Side-chain replacements in an antibody Fv directed at a YafQ family toxin

The target is a type II toxin-antitoxin system YafQ family toxin from Gammaproteobacteria: MRRSCSRTSAYDVPAGRTHRFKKDVALARRRGKDLSKLRHILERLIAEEPLSDRHRDHPLIGDDVGRSECRVEPDWLLLYKLEGEDIIFERTGPHADLFR

The starting Fv, with heavy (HC) and light (LC) chains each numbered sequentially, is: VH: QVQLTESGPGLVAPSQSLSITCTVSGFSGWLYFDHWVRQPPGKGLEWLVVIEFDDYTSYNSALKSRLSISKDNSKSQVFLKMNSLQTDDTAMYYCARETKKTYWGQGTTLTVSS VL: DIELTQSPATLSVTPGDSVSLSCRASQSIDEDLHWYQQKSHESPRLLIKYADELESGIPSRFSGSGSGTDFTLSINSVETEDFGMYFCQQSRGSPRTFGGGTKLEIK

In silico complex, binder last:
Amino acid sequence: MRRSCSRTSAYDVPAGRTHRFKKDVALARRRGKDLSKLRHILERLIAEEPLSDRHRDHPLIGDDVGRSECRVEPDWLLLYKLEGEDIIFERTGPHADLFR
Amino acid sequence: QVQLTESGPGLVAPSQSLSITCTVSGFSGWLYFDHWVRQPPGKGLEWLVVIEFDDYTSYNSALKSRLSISKDNSKSQVFLKMNSLQTDDTAMYYCARETKKTYWGQGTTLTVSS
Amino acid sequence: DIELTQSPATLSVTPGDSVSLSCRASQSIDEDLHWYQQKSHESPRLLIKYADELESGIPSRFSGSGSGTDFTLSINSVETEDFGMYFCQQSRGSPRTFGGGTKLEIK
């Protein structure tokens, strides 16, 4: 079931986060990142609301097929995956950390 | 329906401590920040403290030495403690949960008077 | 701390007028500026987040603009329910801070 085609709902989709995502968040905070910006993006994704163009939300290809990427800020990325009716937040951080 | 309810002592004497509880109902999940904000009578809003979804806390710099925030997730409660109260701490105290929507309690009045 | 200066302190208008409320930050806060409405004896209500993003359930006559240090809340065709206090708040710096408020009152 694709999100863009199958759901307009009064309910937010179920959302999870990986252990790696939690570690990435702790690192982002140590690097001085504002987690309210991250929370805002996560909420829009959970609610299936479009992100503005500056966040460049898009599916990934190749070895990362099935995942999507968007920008919280320049060089602060969010990787997530849509699995059925769930959204899973997998990674966040600078490009170099996420795509080594 | 998400509801936040503050409960506190109402009236306290100077130099004593404040403890206010925010009880949250109708909410599930982890993706939120909890805030305390106060408003002295007839005056504007003053942010006091946040606890973020990774349990990081950040305090109003002028009040940091007197404030603490904690929470009990099993009871869906958030706590504000403020020490060394003075009369200018008299205010309406609000809790707020910052999510996709920001939910506010109705506030609880604290009067600091001898 | 980052200081937010709101102007004017009071704005008297007739329903149907369009108005703009100003908030100026003492240093750049990028777009991390939020607008609240507070009616008498009520809790604050979030209207606009991140300078220009309308909160869910808020009428489209409200809009926000600005970045850096200068921000504006606009109300197109004020309705009688819109009278009250308006506060800006920044979330770029720690601590977060509120402006002093603008009172929107009926002329």
């Amino acid at each position: 079931m694709r999100r863009s085609c199958s759901r307009t709902s009064a309910y937010d989709v179920p959302a999870g986060r990986t252990h790696r995502f939690k570690k990435d968040v702790a690192l982002a905070r140590r690097r001085g990142k504002d987690l309210s910006k991250l929370r805002h993006i996560l909420e829009r994704l959970i609610a299936e609301e479009p992100l503005s163009d500056r966040h460049r939300d898009h599916p990934l290809i190749g070895d990362d097929v099935g995942r999507s990427e968007c920008r919280v800020e320049p060089d602060w990325l969010l990787l997530y995956k849509l699995e059925g009716e769930d959204i899973i937040f997998e990674r966040t951080g600078p490009h170099a950390d996420l795509f080594r | 329906q998400v509801q936040l309810t503050e409960s506190g002592p109402g009236l306290v004497a100077p130099s004593q401590s404040l403890s206010i509880t925010c009880t949250v109902s109708g909410f599930s999940g982890w993706l939120y920040f909890d805030h305390w904000v106060r408003q002295p009578p007839g005056k504007g809003l003053e942010w006091l403290v946040v606890i973020e979804f990774d349990d990081y806390t950040s305090y109003n710099s002028a009040l940091k030495s007197r404030l603490s925030i904690s929470k009990d997730n099993s009871k869906s409660q958030v706590f504000l403690k403020m020490n060394s109260l003075q009369t200018d701490d008299t205010a309406m105290y609000y809790c707020a949960r910052e999510t996709k929507k920001t939910y506010w309690g109705q506030g609880t009045t604290l009067t600091v008077s001898s | 701390d980052i200081e937010l200066t709101q102007s004017p302190a009071t704005l008297s208008v007739t329903p149907g007028d369009s108005v703009s409320l100003s908030c100026r930050a003492s240093q750049s806060i990028d777009e991390d500026l939020h607008w609240y409405q507070q009616k008498s004896h009520e809790s604050p209500r979030l209207l606009i987040k991140y300078a220009d993003e309308l909160e869910s359930g808020i009428p489209s006559r409200f809009s926000g603009s600005g970045s850096g240090t200068d921000f504006t809340l606009s109300i197109n065709s004020v309705e009688t329910e819109d009278f009250g206090m308006y506060f800006c708040q920044q979330s770029r710096g720690s601590p977060r801070t509120f402006g002093g408020g603008t009172k929107l009152e009926i002329k």

All structures and binding outcomes here are computed predictions, with no measured affinity behind them.

1. The first step is HC L31R+Y56F. HC L31, in CDR-H1, rests against target R39, L42 and E43, and HC Y56, in CDR-H2, against target R29. The pair is predicted to be severely damaging. No reliable pose emerges, possibly because an arginine at HC 31 brings positive charge to a partly hydrophobic site beside target R39.

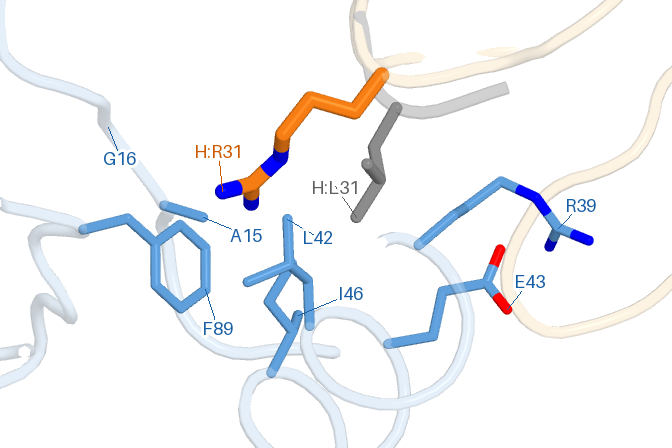
HC L31R overlaid on the earlier pose near target R39, L42 and E43, with the old side chain gray, the new one orange and target residues blue. Here and below, any dashes link polar atoms that lie close in one sampled model; a bond that most other predictions lack is treated as absent in the text.

2. HC L31V+T99S shortens the same leucine and changes a CDR-H3 threonine whose backbone hydrogen-bonds to target R39. The modelled interface improves greatly, and this becomes the baseline. HC V31 meets target R39, L42 and I46, while HC S99 only grazes E43. HC W30 gains a hydrogen bond to the target A15 backbone, and HC F53 reaches target L38 and L42. The smaller side chains may let these aromatic residues settle closer.

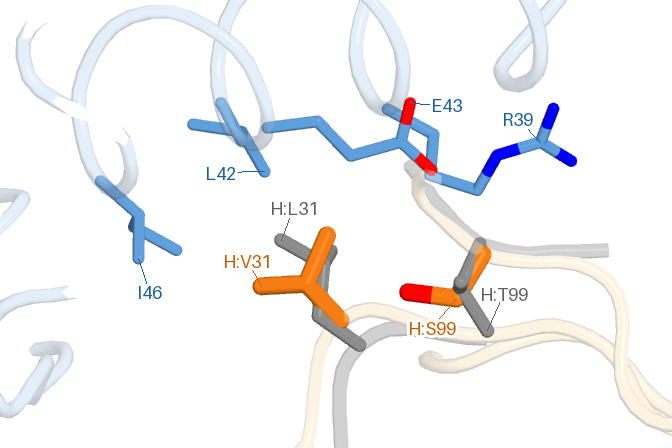
HC L31V+T99S with target R39, L42, E43 and I46.

3. HC F33K is combined with LC Y50G. HC F33 lies against target L35, S36 and R39; LC Y50 now just brushes S36 and R39. The variant ranks far lower and has no dependable pose. A lysine facing target R39 could be repelled, and the loss of aromatic surface may add to the cost.

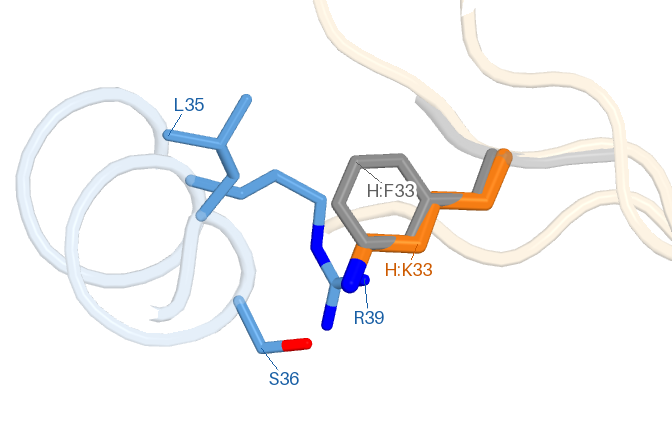
HC F33K overlaid on the earlier pose, with target L35, S36 and R39.

4. This step joins HC F53W+D54P with LC R96F. HC F53 contacts target L38, R39 and L42 and hydrogen-bonds to R17 through its backbone. HC D54 touches target V25 and L35 and forms a salt bridge with R29, while LC R96 sits near the like-charged target R39. The modelled interface deteriorates sharply. HC W53 lies instead on target R17, F21 and V25, HC P54 has no salt bridge, and LC F96 makes no lasting contact. Despite new contacts nearby, HC W30 and V31 lose part of their hold, suggesting that the altered CDR-H2 unsettles CDR-H1.

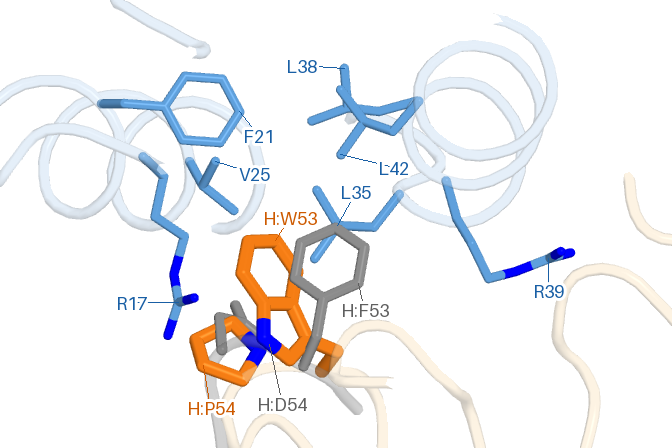
HC F53W+D54P with target R17, F21, V25, L35, L38, R39 and L42.

5. Next comes HC G29H+F33N+K100L. HC G29 has no stable contact, HC F33 covers target L35, S36 and R39, and the HC K100 backbone hydrogen-bonds to target E43. The combination is predicted to be advantageous and becomes the baseline. HC H29 hydrogen-bonds to target D12 and touches I46, HC N33 retains R39, and HC L100 adds packing against E43 to the backbone bond. HC F53 trades target L38 and L42 for L35. Wider coverage around target E43 and I46 may explain the gain, though no replacement is tested alone.

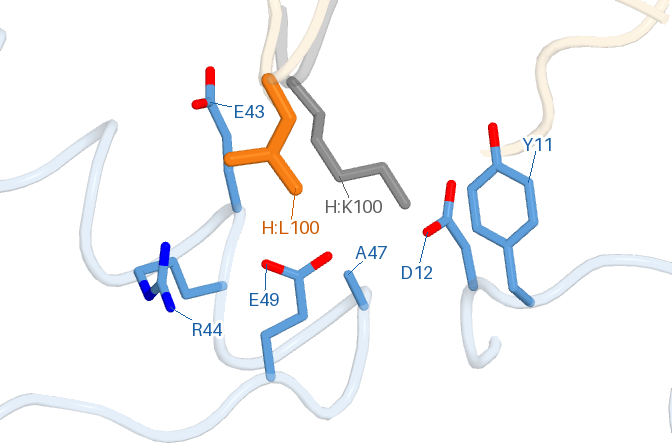
HC K100L with target E43, R44, A47 and E49.

6. HC D54E+S99K lengthens the acid that contacts target V25 and R29 and replaces a serine that skims target R39 and E43. This is expected to hurt badly, and the model finds no convincing pose. Glutamate preserves the charge, so its extra reach, or a lysine near target R39, may be responsible.

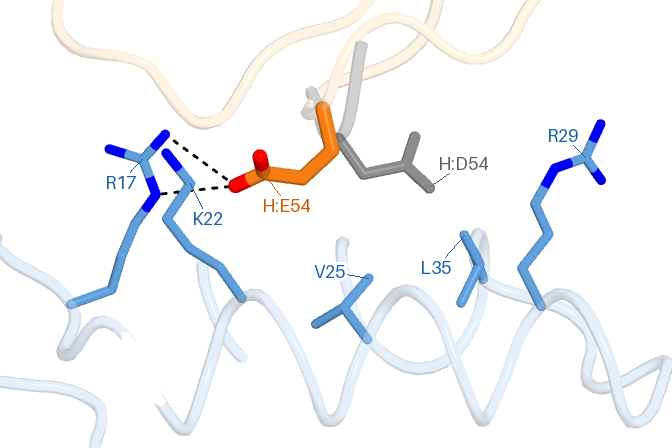
HC D54E with target V25, R29 and L35.

7. HC E52D+S99T shortens another salt-bridge partner of target R29 and restores threonine in place of the lightly engaged serine. The changes are predicted to be tolerated, with no clear gain, so the baseline stays. HC D52 keeps the bridge and HC T99 remains peripheral, although HC N33 loses target R39. Charge seems to matter more than length at HC 52.

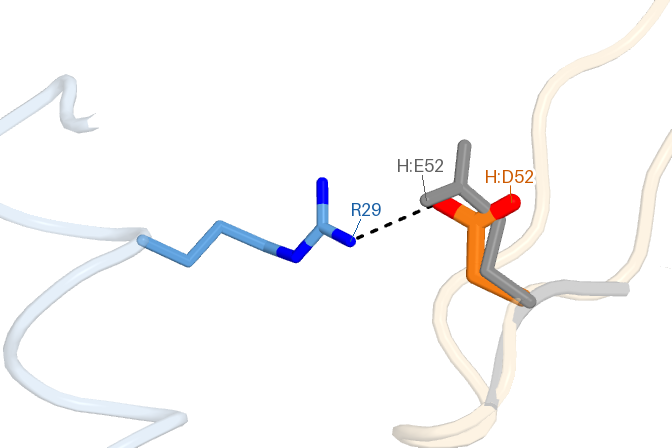
HC E52D with target R29.

8. HC E52R+Y56N alters both the glutamate paired with target R29 and the tyrosine lying against it. The design ranks far lower, without a credible pose. Repulsion between HC R52 and target R29 is a plausible cause.

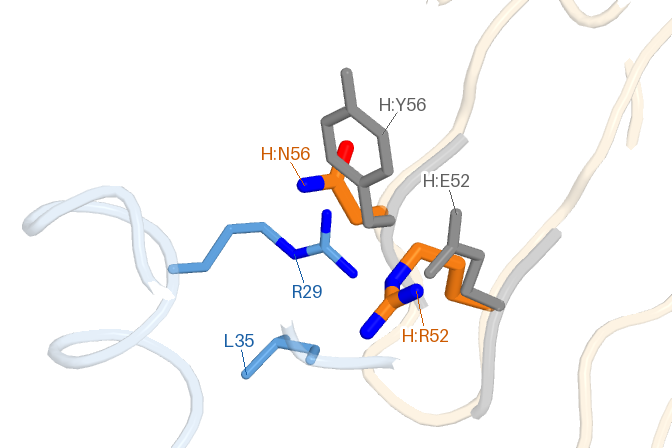
HC E52R+Y56N overlaid on the earlier pose, with target R29 and L35.

9. In HC Y32R+F53P, the tyrosine has only a glancing contact with target R39, whereas the phenylalanine meets L35 and R39 and bonds to R17 through its backbone. The prediction is severe damage. No pose is well supported. Proline removes the aromatic ring and constrains the loop, and the arginine may add repulsion near target R39.

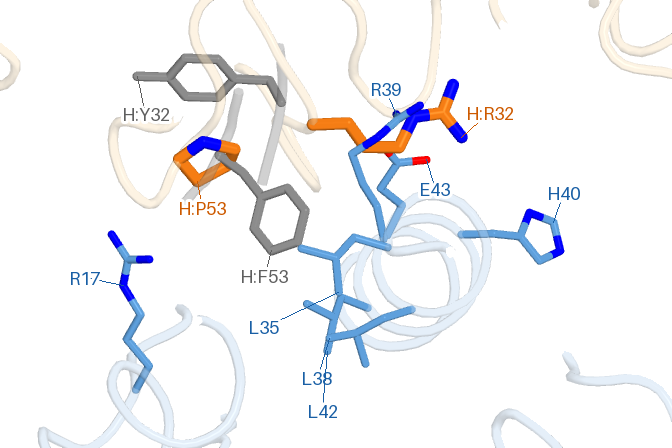
HC Y32R+F53P overlaid on the earlier pose, with target R17, L35 and R39.

10. HC E52Y+D54T replaces the acids that form salt bridges with target R29; HC D54 also touches V25. The variant falls far below the baseline in rank. Its placement is uncertain, probably because neutral side chains leave target R29 without a countercharge.

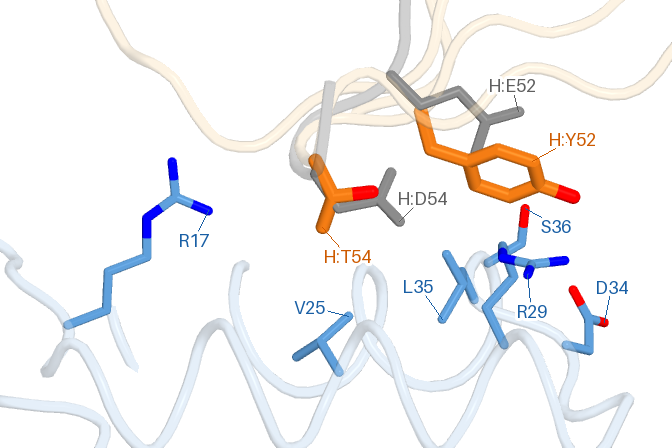
HC E52Y+D54T with target V25, R29 and L35.

11. HC Y56F+L100D changes the tyrosine on target R29 and the leucine on target E43. The modelled interface deteriorates. HC F56 still meets R29 and HC D100 keeps the backbone bond, but its carboxylate now lies close to that of target E43, a likely source of repulsion. HC N33 also loses target R39.

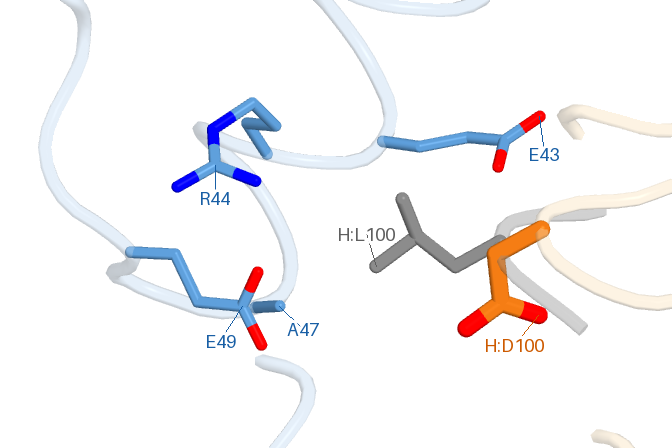
HC L100D with target E43, R44, A47 and E49.

12. HC F53E+L100H replaces the ring against target L35 and R39, together with the leucine on target E43. A large loss of binding is predicted. With no trustworthy pose the cause is uncertain, but glutamate would cover the hydrophobic target L35 poorly.

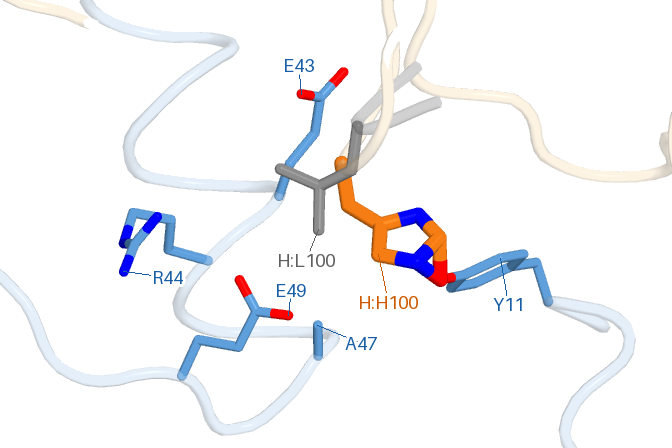
HC L100H with target E43, R44, A47 and E49.

13. HC Y32H+Y56D exchanges the tyrosines that skim target R39 and lean on target R29, respectively. The ranking is essentially unchanged, and the baseline is retained. HC H32 makes no persistent contact, while HC D56 keeps its packing and adds a salt bridge to R29. Since HC E52 and D54 already pair with that arginine, another acid may offer little.

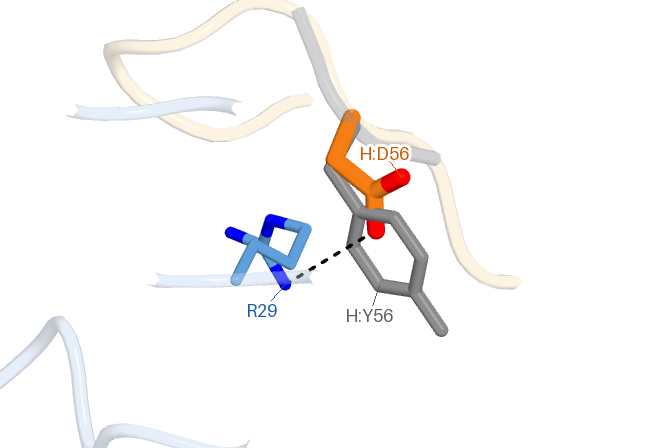
HC Y56D with target R29.

14. LC D32K+P95V changes a CDR-L1 aspartate close to the like-charged target D34 and a CDR-L3 proline with no steady contact. The pair is expected to help and is carried forward as the baseline. LC K32 forms a salt bridge with target D34 and a hydrogen bond to S36, while LC V95 remains unengaged. Turning repulsion into attraction is the likely benefit, although an indirect effect of the valine cannot be excluded.

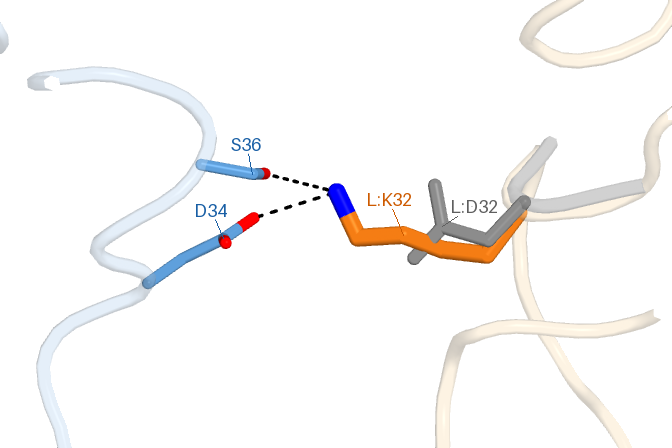
LC D32K with target D34 and S36.

15. This step makes HC S28R+V31Y+D54T. HC S28 has no regular target partner, HC V31 nestles among target R39, L42, E43 and I46, and HC D54 contacts target V25 and R29. The result ranks far lower. The pose shifts: HC Y31 hydrogen-bonds to target E43 but leaves R39 and L42, HC W30 loses A15 and L42, and HC T54 lacks the salt bridge. HC R28 engages nothing. Excess bulk at HC 31 and the missing charge at HC 54 may both contribute.

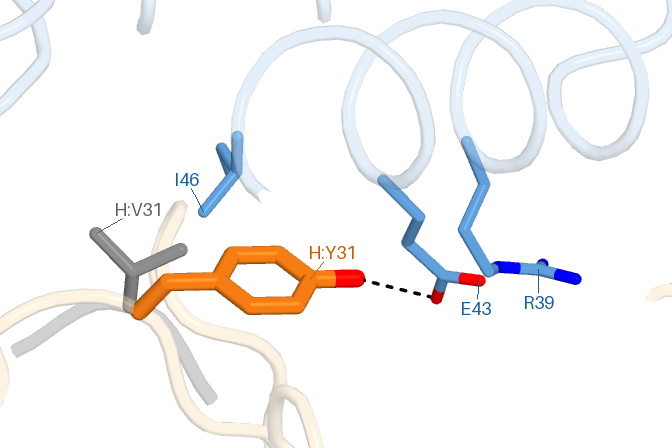
HC V31Y with target R39, E43 and I46, the earlier binder overlaid on the new pose.

16. HC Y56L+S99D replaces the tyrosine against target R29 and the serine at the edge of target R39 and E43. The changes are predicted to be damaging. Yet HC L56 retains R29, and HC D99 gains a backbone hydrogen bond to R39 and packing against E43. These contacts do not explain the decline.

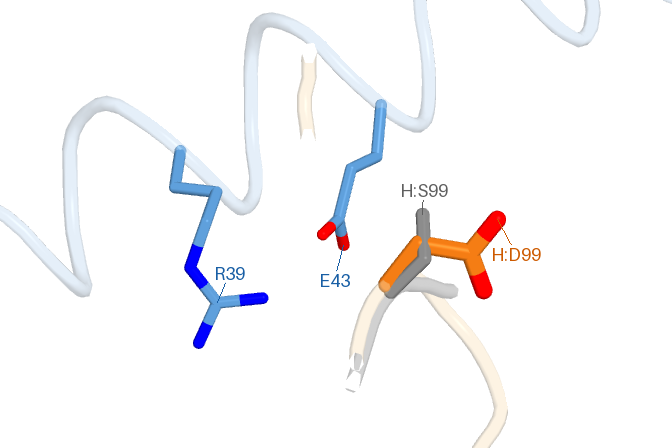
HC S99D with target R39 and E43.

17. HC H29Y+N33S+Y56F alters residues now touching target I46, R39 and R29, respectively. The variant ranks lower. HC Y29 and F56 keep their partners, but HC S33 scarcely reaches R39. The HC E52 salt bridge to target R29 and the HC F53 backbone bond to target R17 both disappear, suggesting a disturbance that spreads into CDR-H2.

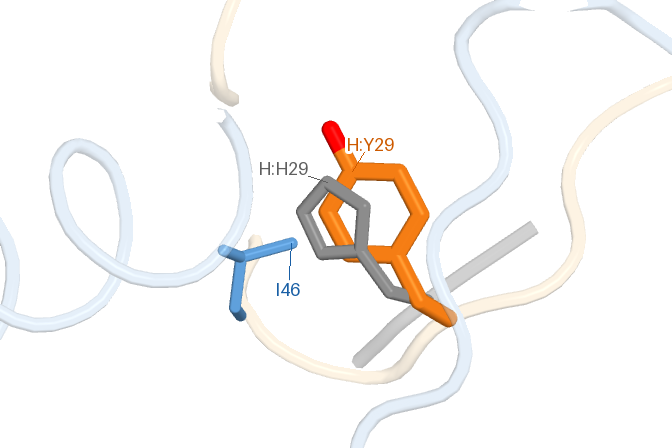
HC H29Y with target I46.

The best design is the baseline from step 14, carrying HC G29H+L31V+F33N+T99S+K100L and LC D32K+P95V. It ranks far above the start and has a confidently predicted interface. Its sequence is: VH: QVQLTESGPGLVAPSQSLSITCTVSGFSHWVYNDHWVRQPPGKGLEWLVVIEFDDYTSYNSALKSRLSISKDNSKSQVFLKMNSLQTDDTAMYYCARESLKTYWGQGTTLTVSS VL: DIELTQSPATLSVTPGDSVSLSCRASQSIDEKLHWYQQKSHESPRLLIKYADELESGIPSRFSGSGSGTDFTLSINSVETEDFGMYFCQQSRGSVRTFGGGTKLEIK

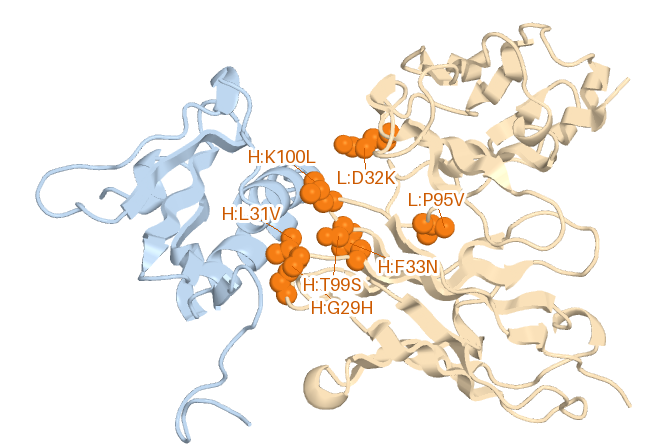
The final complex, with the target pale blue, the binder pale orange and side chains that differ from the start shown as orange spheres.

Against this target, the predictions favor close packing along the helix bearing R39, L42, E43 and I46, with a compact hydrophobic residue at HC 31, flanked by HC H29, N33 and L100. HC W30 covers target R17, L42 and F89, and HC F53 covers target L35 and R39. They also favor complementary charges: an acid of either length at HC 52 and aspartate at HC 54 for target R29, HC E98 for target R39, and LC K32 for target D34. HC 32 and 56 allow some variation, and serine or threonine suits HC 99.

The predictions disfavor new positive charge near target R29 or R39, acids beside target D34 or E43, bulky residues at HC 31, and replacement of HC F53 or D54. Because every step combines replacements, these preferences for individual positions remain inferences.